The target is the glycine--tRNA ligase beta subunit from Gammaproteobacteria.

Target sequence: MAKAEDDIGTIDVALCVEPAEQVLAQSVLSLAKEVQPLIAQGEYTAVLDKLAGLRQPVDNFFDNVMVNAEDAKLRQNRLAILNTLQGLFLQVADISLLQ

Starting minibinder sequence: QESIRDLIAELRSLLGRMLNEPGASPRQRRVMRRLIEKVAAAAAAVEAEDEEDEEARRRLRRLKRRIKAFIKLSKYLLRRFRRIR

The predicted pose of the binder on its target:
């Protein structure tokens, strides 16, 4: 059976103090939900197109947010956002890329 | 312009580079290894396709589009992750 999407770093929305941080976190979580019906429908090219839509929020995040914040909780939360993004990216590719 | 074989070769190379990134988790490495295996299977399947079959040609066009998009995004993310500040 496929491994559960175990928590490799839980995003705490209350710790998303920067607007670009909030947008990226929401975009990643929203995309995770949005791709499920497309995968079920076999719309794999559309899934990859949606994944590509993350470029703008990723750009804004890296341009405006210091990932290595001095506050450990903020830093760990920012890393959790990036780890969640990377996990989603790979999971989507695993399911959709070569269909 | 770029052939499906060229794209598959580039994808295989890219996944190998991603697998060697020092920050990848064990779970992420498992997914990358599985993707590398799927790429090998896709290469074999492409070799077996009848290029005169219209359905096969449509499938190949969609596959090329997805691989191109994935390669572009992957290179972008690798660049940004290496420059975390």
């Amino acid at each position: 059976m496929a491994k559960a999407e175990d928590d490799i770093g839980t995003i705490d929305v209350a710790l998303c103090v920067e607007p670009a941080e909030q947008v990226l976190a929401q975009s990643v979580l929203s995309l995770a939900k949005e791709v499920q019906p497309l995968i079920a429908q076999g719309e794999y090219t559309a899934v990859l197109d949606k994944l590509a839509g993350l470029r703008q929020p990723v750009d804004n995040f890296f341009d405006n947010v210091m990932v290595n914040a001095e506050d450990a909780k903020l830093r760990q939360n920012r890393l959790a956002i990036l780890n969640t993004l990377q996990g989603l990216f790979l999971q989507v590719a695993d399911i959709s890329l070569l269909q | 312009q770029e052939s499906i074989r060229d794209l598959i070769a580039e994808l295989r190379s890219l996944l190998g580079r991603m697998l060697n990134e020092p920050g990848a988790s064990p779970r992420q490495r498992r997914v990358m290894r599985r993707l590398i295996e799927k790429v090998a299977a896709a290469a074999a399947a492409v070799e077996a396709e009848d290029e005169e079959d219209e359905e096969a040609r449509r499938r190949l066009r969609r596959l090329k589009r997805r691989i191109k998009a994935f390669i572009k995004l992957s290179k972008y993310l690798l660049r940004r992750f290496r420059r975390i500040r």

Every structure and binding outcome below was computed, and none was measured.

Once Arg27Glu and Lys75Glu were made in the starting binder, the predicted interaction with the target was strengthened. Arg27, in binder helix 2, had formed a salt bridge with target Asp6, whereas Glu27 made no steady contact. Position 75 in helix 3 had no steady contact either way. The contacts did not explain the gain, but the bridge was evidently dispensable. This mutant became the parent.

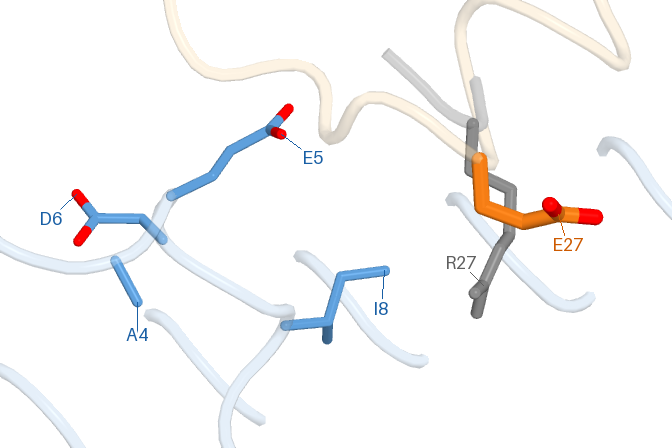
Arg27Glu near target Ala4, Glu5, Asp6 and Ile8, with the old side chain in gray, the new one in orange and target residues in blue. In every panel, a dashed line is a polar contact in that particular model; some don't hold up in repeat predictions, and the text doesn't count them.

With Leu35Ile, Ile67Leu and Arg82Glu installed, the binder was predicted to be far inferior. Ile35 in helix 2 kept leucine's contacts with target Ala93 and Asp94 and added Leu90, while position 82 stayed out of steady contact. Ile67 in helix 3 had packed against target Leu98, but Leu67 only grazed Leu97. Side-chain shape may have mattered there, although no change was isolated.

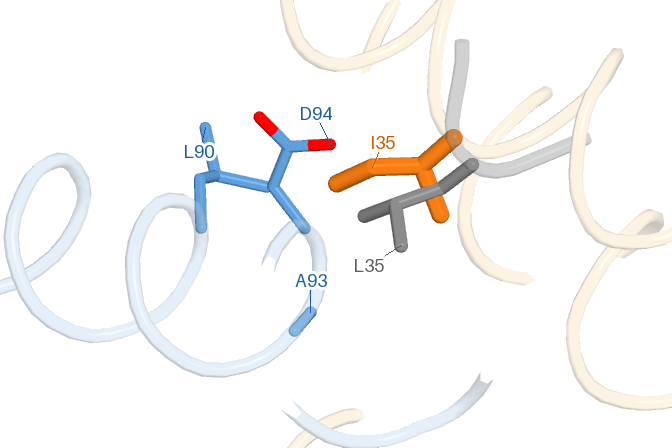
Leu35Ile beside target Leu90, Ala93 and Asp94.

Introducing Gln28Phe and Ile67Leu sharply lowered predicted binding. Gln28 in helix 2 had rested on target Gln86 and Leu90, and the phenylalanine kept only Leu90. Leu67 again missed target Leu98, and binder Met32 lost its hold on target Leu90. The repeat cast suspicion on Ile67Leu without clearing Gln28Phe.

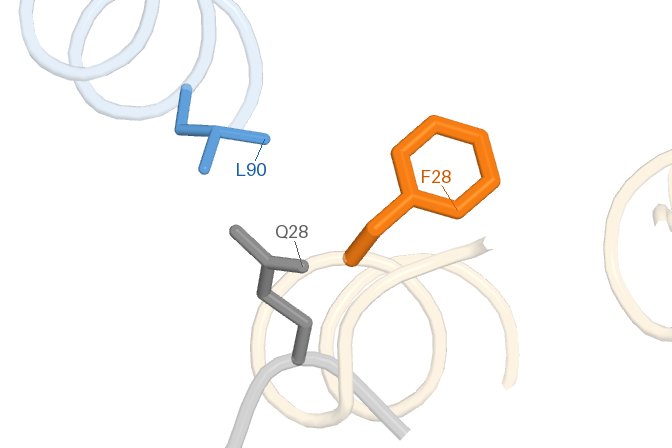
Gln28Phe at target Leu90, with the parent laid onto the mutant's pose.

Once Arg34Gly, Leu73Met and Tyr76Arg were made, the modelled interaction was severely undermined. The mutant could not be placed reliably, so only the parent's contacts offered clues. Arg34 in helix 2 had paired with target Asp94. In helix 3, Leu73 had packed against target Leu51 and Phe89, while Tyr76 lay on Arg55, Val58 and Asp59 and hydrogen-bonded to Asp59. Glycine removed a charge and tends to destabilize helices, and Arg76 may have been repelled by target Arg55.

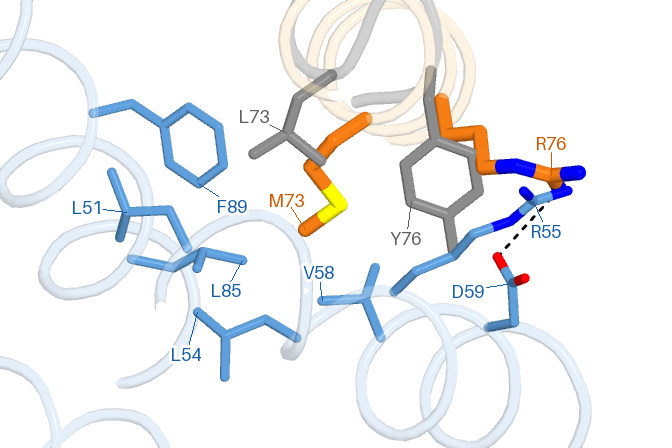
Tyr76Arg and Leu73Met among target Leu51, Arg55, Val58, Asp59 and Phe89.

With Arg34Gln and Phe70Leu installed, the binder proved much poorer in the prediction. Neutral Gln34 could not keep the salt bridge to target Asp94. Phe70 in helix 3 had spanned target Leu48, Phe89, Ala93 and Leu97, and the smaller leucine no longer reached Phe89. Either loss could have been responsible.

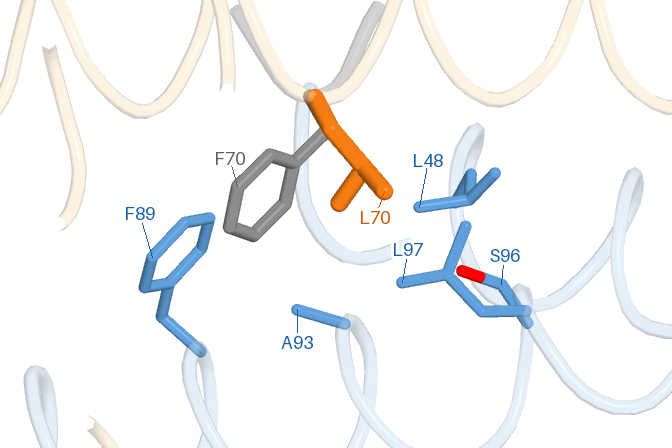
Phe70Leu among target Leu48, Phe89, Ala93 and Leu97.

Introducing Lys38Arg, Arg66Leu and Phe81Tyr greatly reduced expected binding. No dependable complex emerged. In the parent, Lys38 in helix 2 had formed a salt bridge with target Asp94, and Phe81 in helix 3 had packed on target Phe62, Leu82 and Gln86. Arg66, also in helix 3, had lain against target Tyr44, Thr45 and Leu48, hydrogen-bonding to Thr45 and the backbone of Ser96 and Leu97. Leucine's side chain cannot make such bonds, so this was chemically the most drastic change.

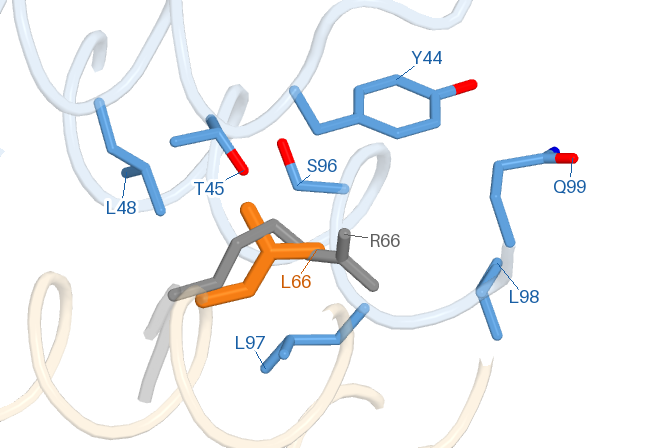
Arg66Leu near target Tyr44, Thr45, Leu48 and Ser96 to Gln99.

Once Ala42Gln and Leu77Arg were made, the computed interaction was badly weakened. The mutant's position on the target was uncertain. Ala42 in helix 2 had only brushed target Leu98, but Leu77 in helix 3 had sat against target Val58 and Phe89. Putting a charge on that hydrophobic surface seemed the likelier cause.

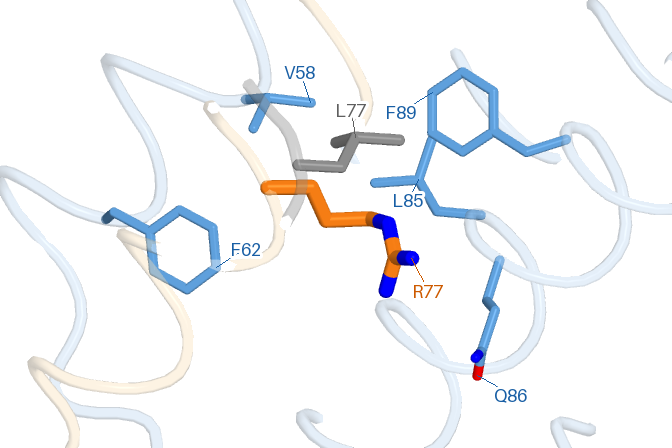
Leu77Arg near target Val58, Phe62, Leu85 and Phe89.

With Gln28Phe, Arg62Glu and Arg66Leu installed, the binder was expected to be far inferior. It again lacked a trustworthy pose. Arg62 in helix 3 had hardly touched target Thr45, so suspicion fell more on losing Arg66's hydrogen bonds or Gln28's fit against target Gln86 and Leu90.

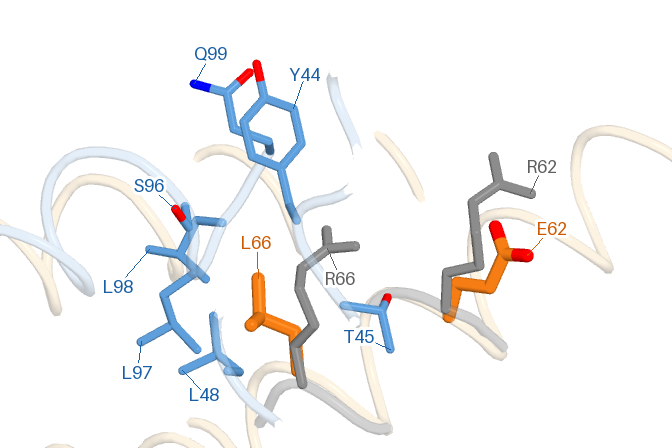
Arg66Leu and Arg62Glu near target Tyr44, Thr45, Leu48 and Ser96 to Gln99, with the mutant laid onto the parent's pose.

Introducing Met18Trp, Ala24Gly and Arg34Phe lowered predicted binding steeply. No reliable binding mode was found. Met18 in helix 1 and Ala24 in the following loop had only skimmed target Leu90 and Gln86, respectively. Like glycine and glutamine before it, phenylalanine at 34 could not supply a charge for target Asp94, though the bulky tryptophan or a looser loop might also have hurt.

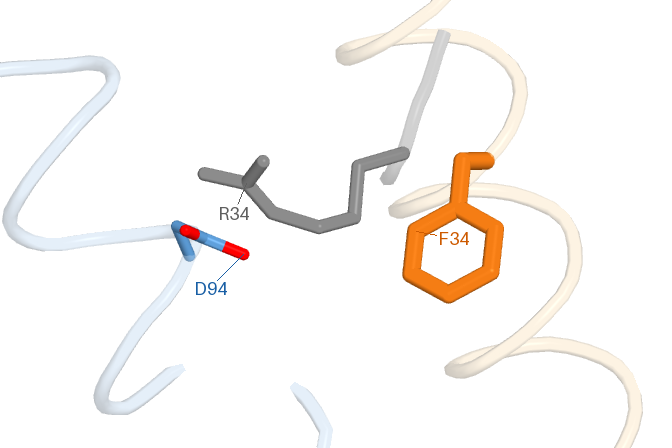
Arg34Phe near target Asp94, with the mutant laid onto the parent's pose.

Once Gly23Gln, Ala24Phe and Ala69Ile were made, the modelled interaction was strengthened. In the binder loop, Gln23 just reached target Gln86, and Phe24 packed against Gln86 and Leu90, where alanine had made only glancing contact. In helix 3, Ala69 had barely met target Asp49, whereas Ile69 packed on Leu48 and Asp49. Binder Gln28 lost its packing on target Gln86, and binder Phe70 on target Leu48. The larger hydrophobic side chains probably filled spare room, but the credit could not be divided. This mutant became the parent, retaining Glu27 and Glu75.

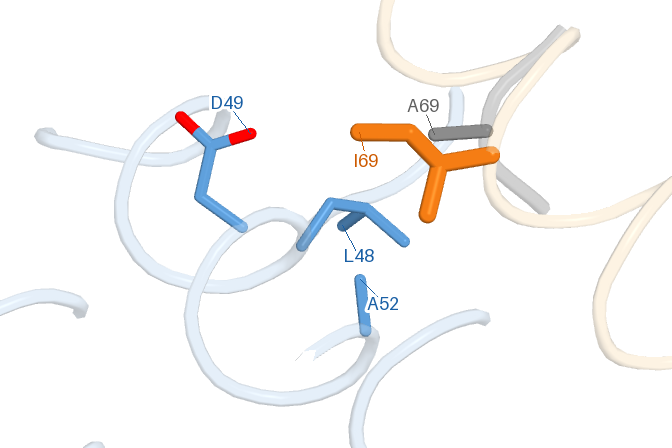
Ala69Ile beside target Leu48, Asp49 and Ala52.

With Leu35Ile and Leu63Phe installed, the binder was predicted to be about equivalent. Ile35 packed on target Ala93 and Asp94 as leucine had. Phe63 in helix 3 kept leucine's contact with target Leu98 and added Gln99. Both sites appeared to tolerate another hydrophobic residue, and the parent was kept.

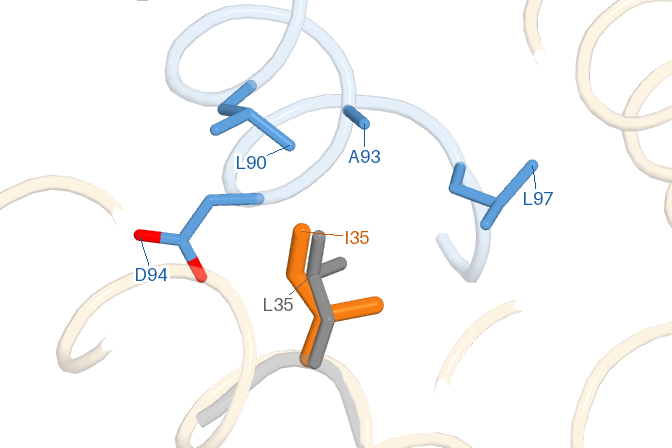
Leu35Ile near target Leu90, Ala93, Asp94 and Leu97.

Introducing Leu35Ile, Arg66Leu and Tyr76Phe greatly lowered computed binding. Ile35 preserved its contacts. Leu66 still packed on target Tyr44 and Leu48, but the hydrogen bonds to Thr45 and the backbone of Ser96, Leu97 and Gln99 were gone. Phe76 kept tyrosine's packing but, lacking the hydroxyl, no longer bonded to target Asp59. Packing alone seemed unable to replace the polar contacts.

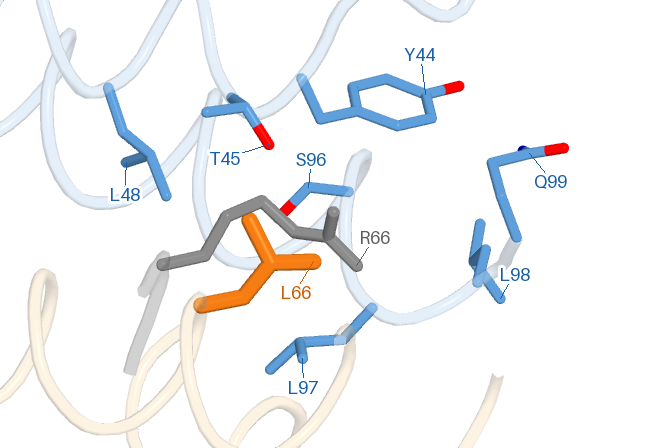
Arg66Leu against target Tyr44 and Leu48, with Thr45 and Ser96 to Gln99 nearby.

Once Arg66Leu and Tyr76Phe were made without Leu35Ile, the predicted interaction was again severely undermined. Leu66 touched only target Leu48, and Phe76 only Val58. Binder Leu11 and Ile67 also lost their packing on target Leu97 and Leu98, respectively. The drop therefore did not require Ile35.

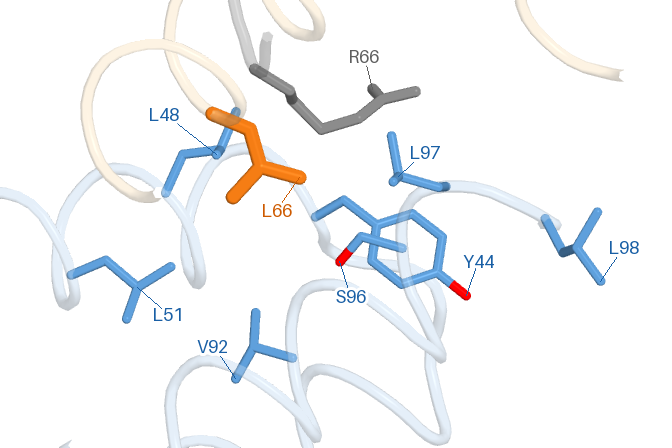
Arg66Leu among target Tyr44, Leu48, Ser96, Leu97 and Leu98.

With Lys38Arg, Arg62Glu and Arg66Gln installed, the binder was modelled as inferior. Arg38 kept the bridge to target Asp94 and extended to Leu97 and Leu98, while Glu62 gained a hydrogen bond to target Thr45. Gln66 also bonded to Thr45 but missed the backbone of Ser96, Leu97 and Gln99. The loss was milder than in the Leu66 mutants, perhaps because glutamine stayed polar or the other changes compensated.

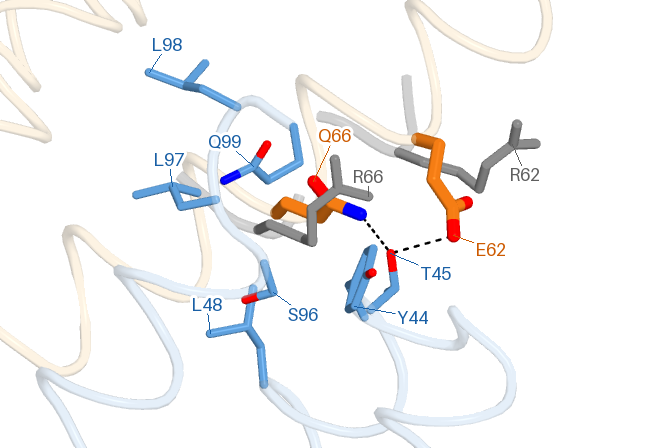
Arg66Gln and Arg62Glu near target Tyr44, Thr45, Leu48 and Ser96 to Gln99.

Introducing Lys38Arg, Leu73Lys and Leu77Ile sharply reduced expected binding. Arg38 held target Asp94 as lysine had, and Ile77 kept target Phe89 while adding Leu85 and Gln86. Lys73 traded target Leu51 for Ala52, stayed on Phe89 and brought its positive charge close to Arg55. That repulsion, at a hydrophobic site, was the most plausible cause.

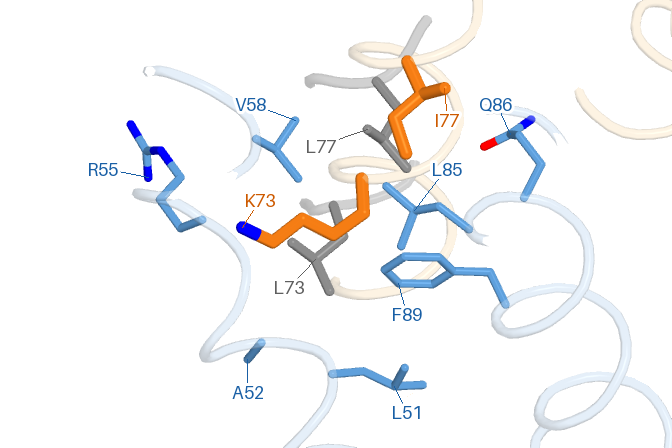
Leu73Lys and Leu77Ile among target Leu51, Ala52, Arg55, Leu85, Gln86 and Phe89.

Once Leu35Ile and Arg66Leu were made, the computed interaction was heavily undermined. Ile35 kept its contacts, but Leu66 retained only target Leu48. Binder Leu11 lost target Leu97, and binder Val39 and Leu63 lost target Leu98. Since Tyr76 was intact and Leu35Ile had been tolerated alongside Leu63Phe, this pointed most directly to Arg66 as an anchor for the target's C-terminal tail.

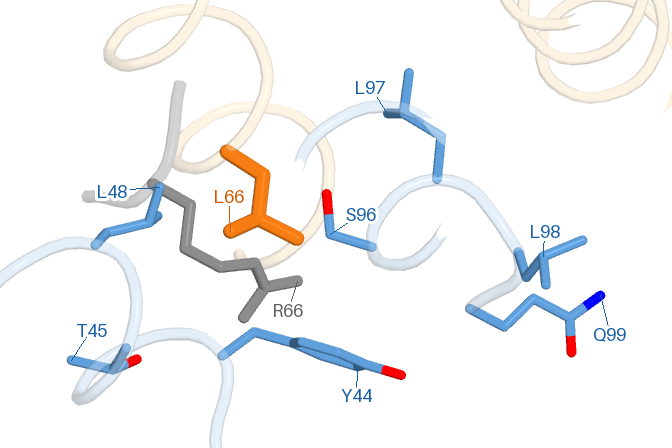
Arg66Leu near target Tyr44, Thr45, Leu48 and the tail from Ser96 to Gln99.

The best design overall carried Gly23Gln, Ala24Phe, Arg27Glu, Ala69Ile and Lys75Glu. It was predicted to bind better than the start, with a confidently modelled interface.

Final sequence: QESIRDLIAELRSLLGRMLNEPQFSPEQRRVMRRLIEKVAAAAAAVEAEDEEDEEARRRLRRLKRRIKIFIKLSEYLLRRFRRIR

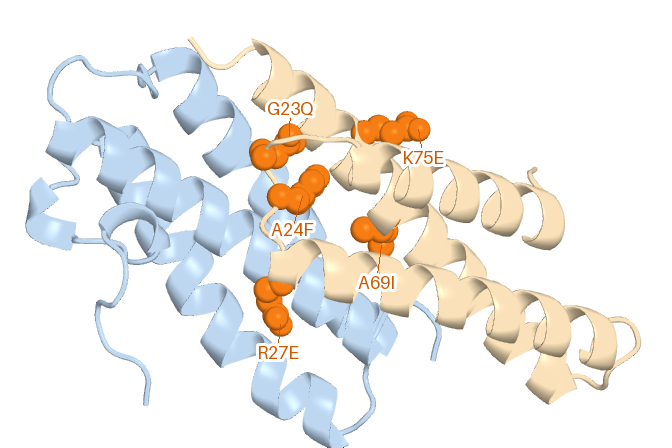
The final complex, with the target in pale blue, the binder in pale orange and the side chains that differ from the start as orange spheres.

The predictions favored a binder with hydrophobic packing held in place by polar anchors. The best-supported anchor was Arg66, linking target Thr45 to the backbone of the tail. Favored designs also kept Arg34 and Lys38 at target Asp94, Tyr76 hydrogen-bonded to target Asp59, and the untested Arg80 paired with target Asp59 and Asp63. For packing, they kept Phe70, Leu73 and Leu77 around target Phe89, Ile67 on target Leu98 and Phe81 on target Phe62. They gained when Phe24 and Ile69 together brought bulk to target Leu90 and Leu48, and tolerated hydrophobic swaps at binder positions 35 and 63.

The predictions disfavored replacing Arg66, removing the charge at binder position 34, putting positive charges at 73, 76 or 77, and using leucine at 67 or 70 or phenylalanine at 28. Every mutant combined several changes, so each of these preferences remained an inference.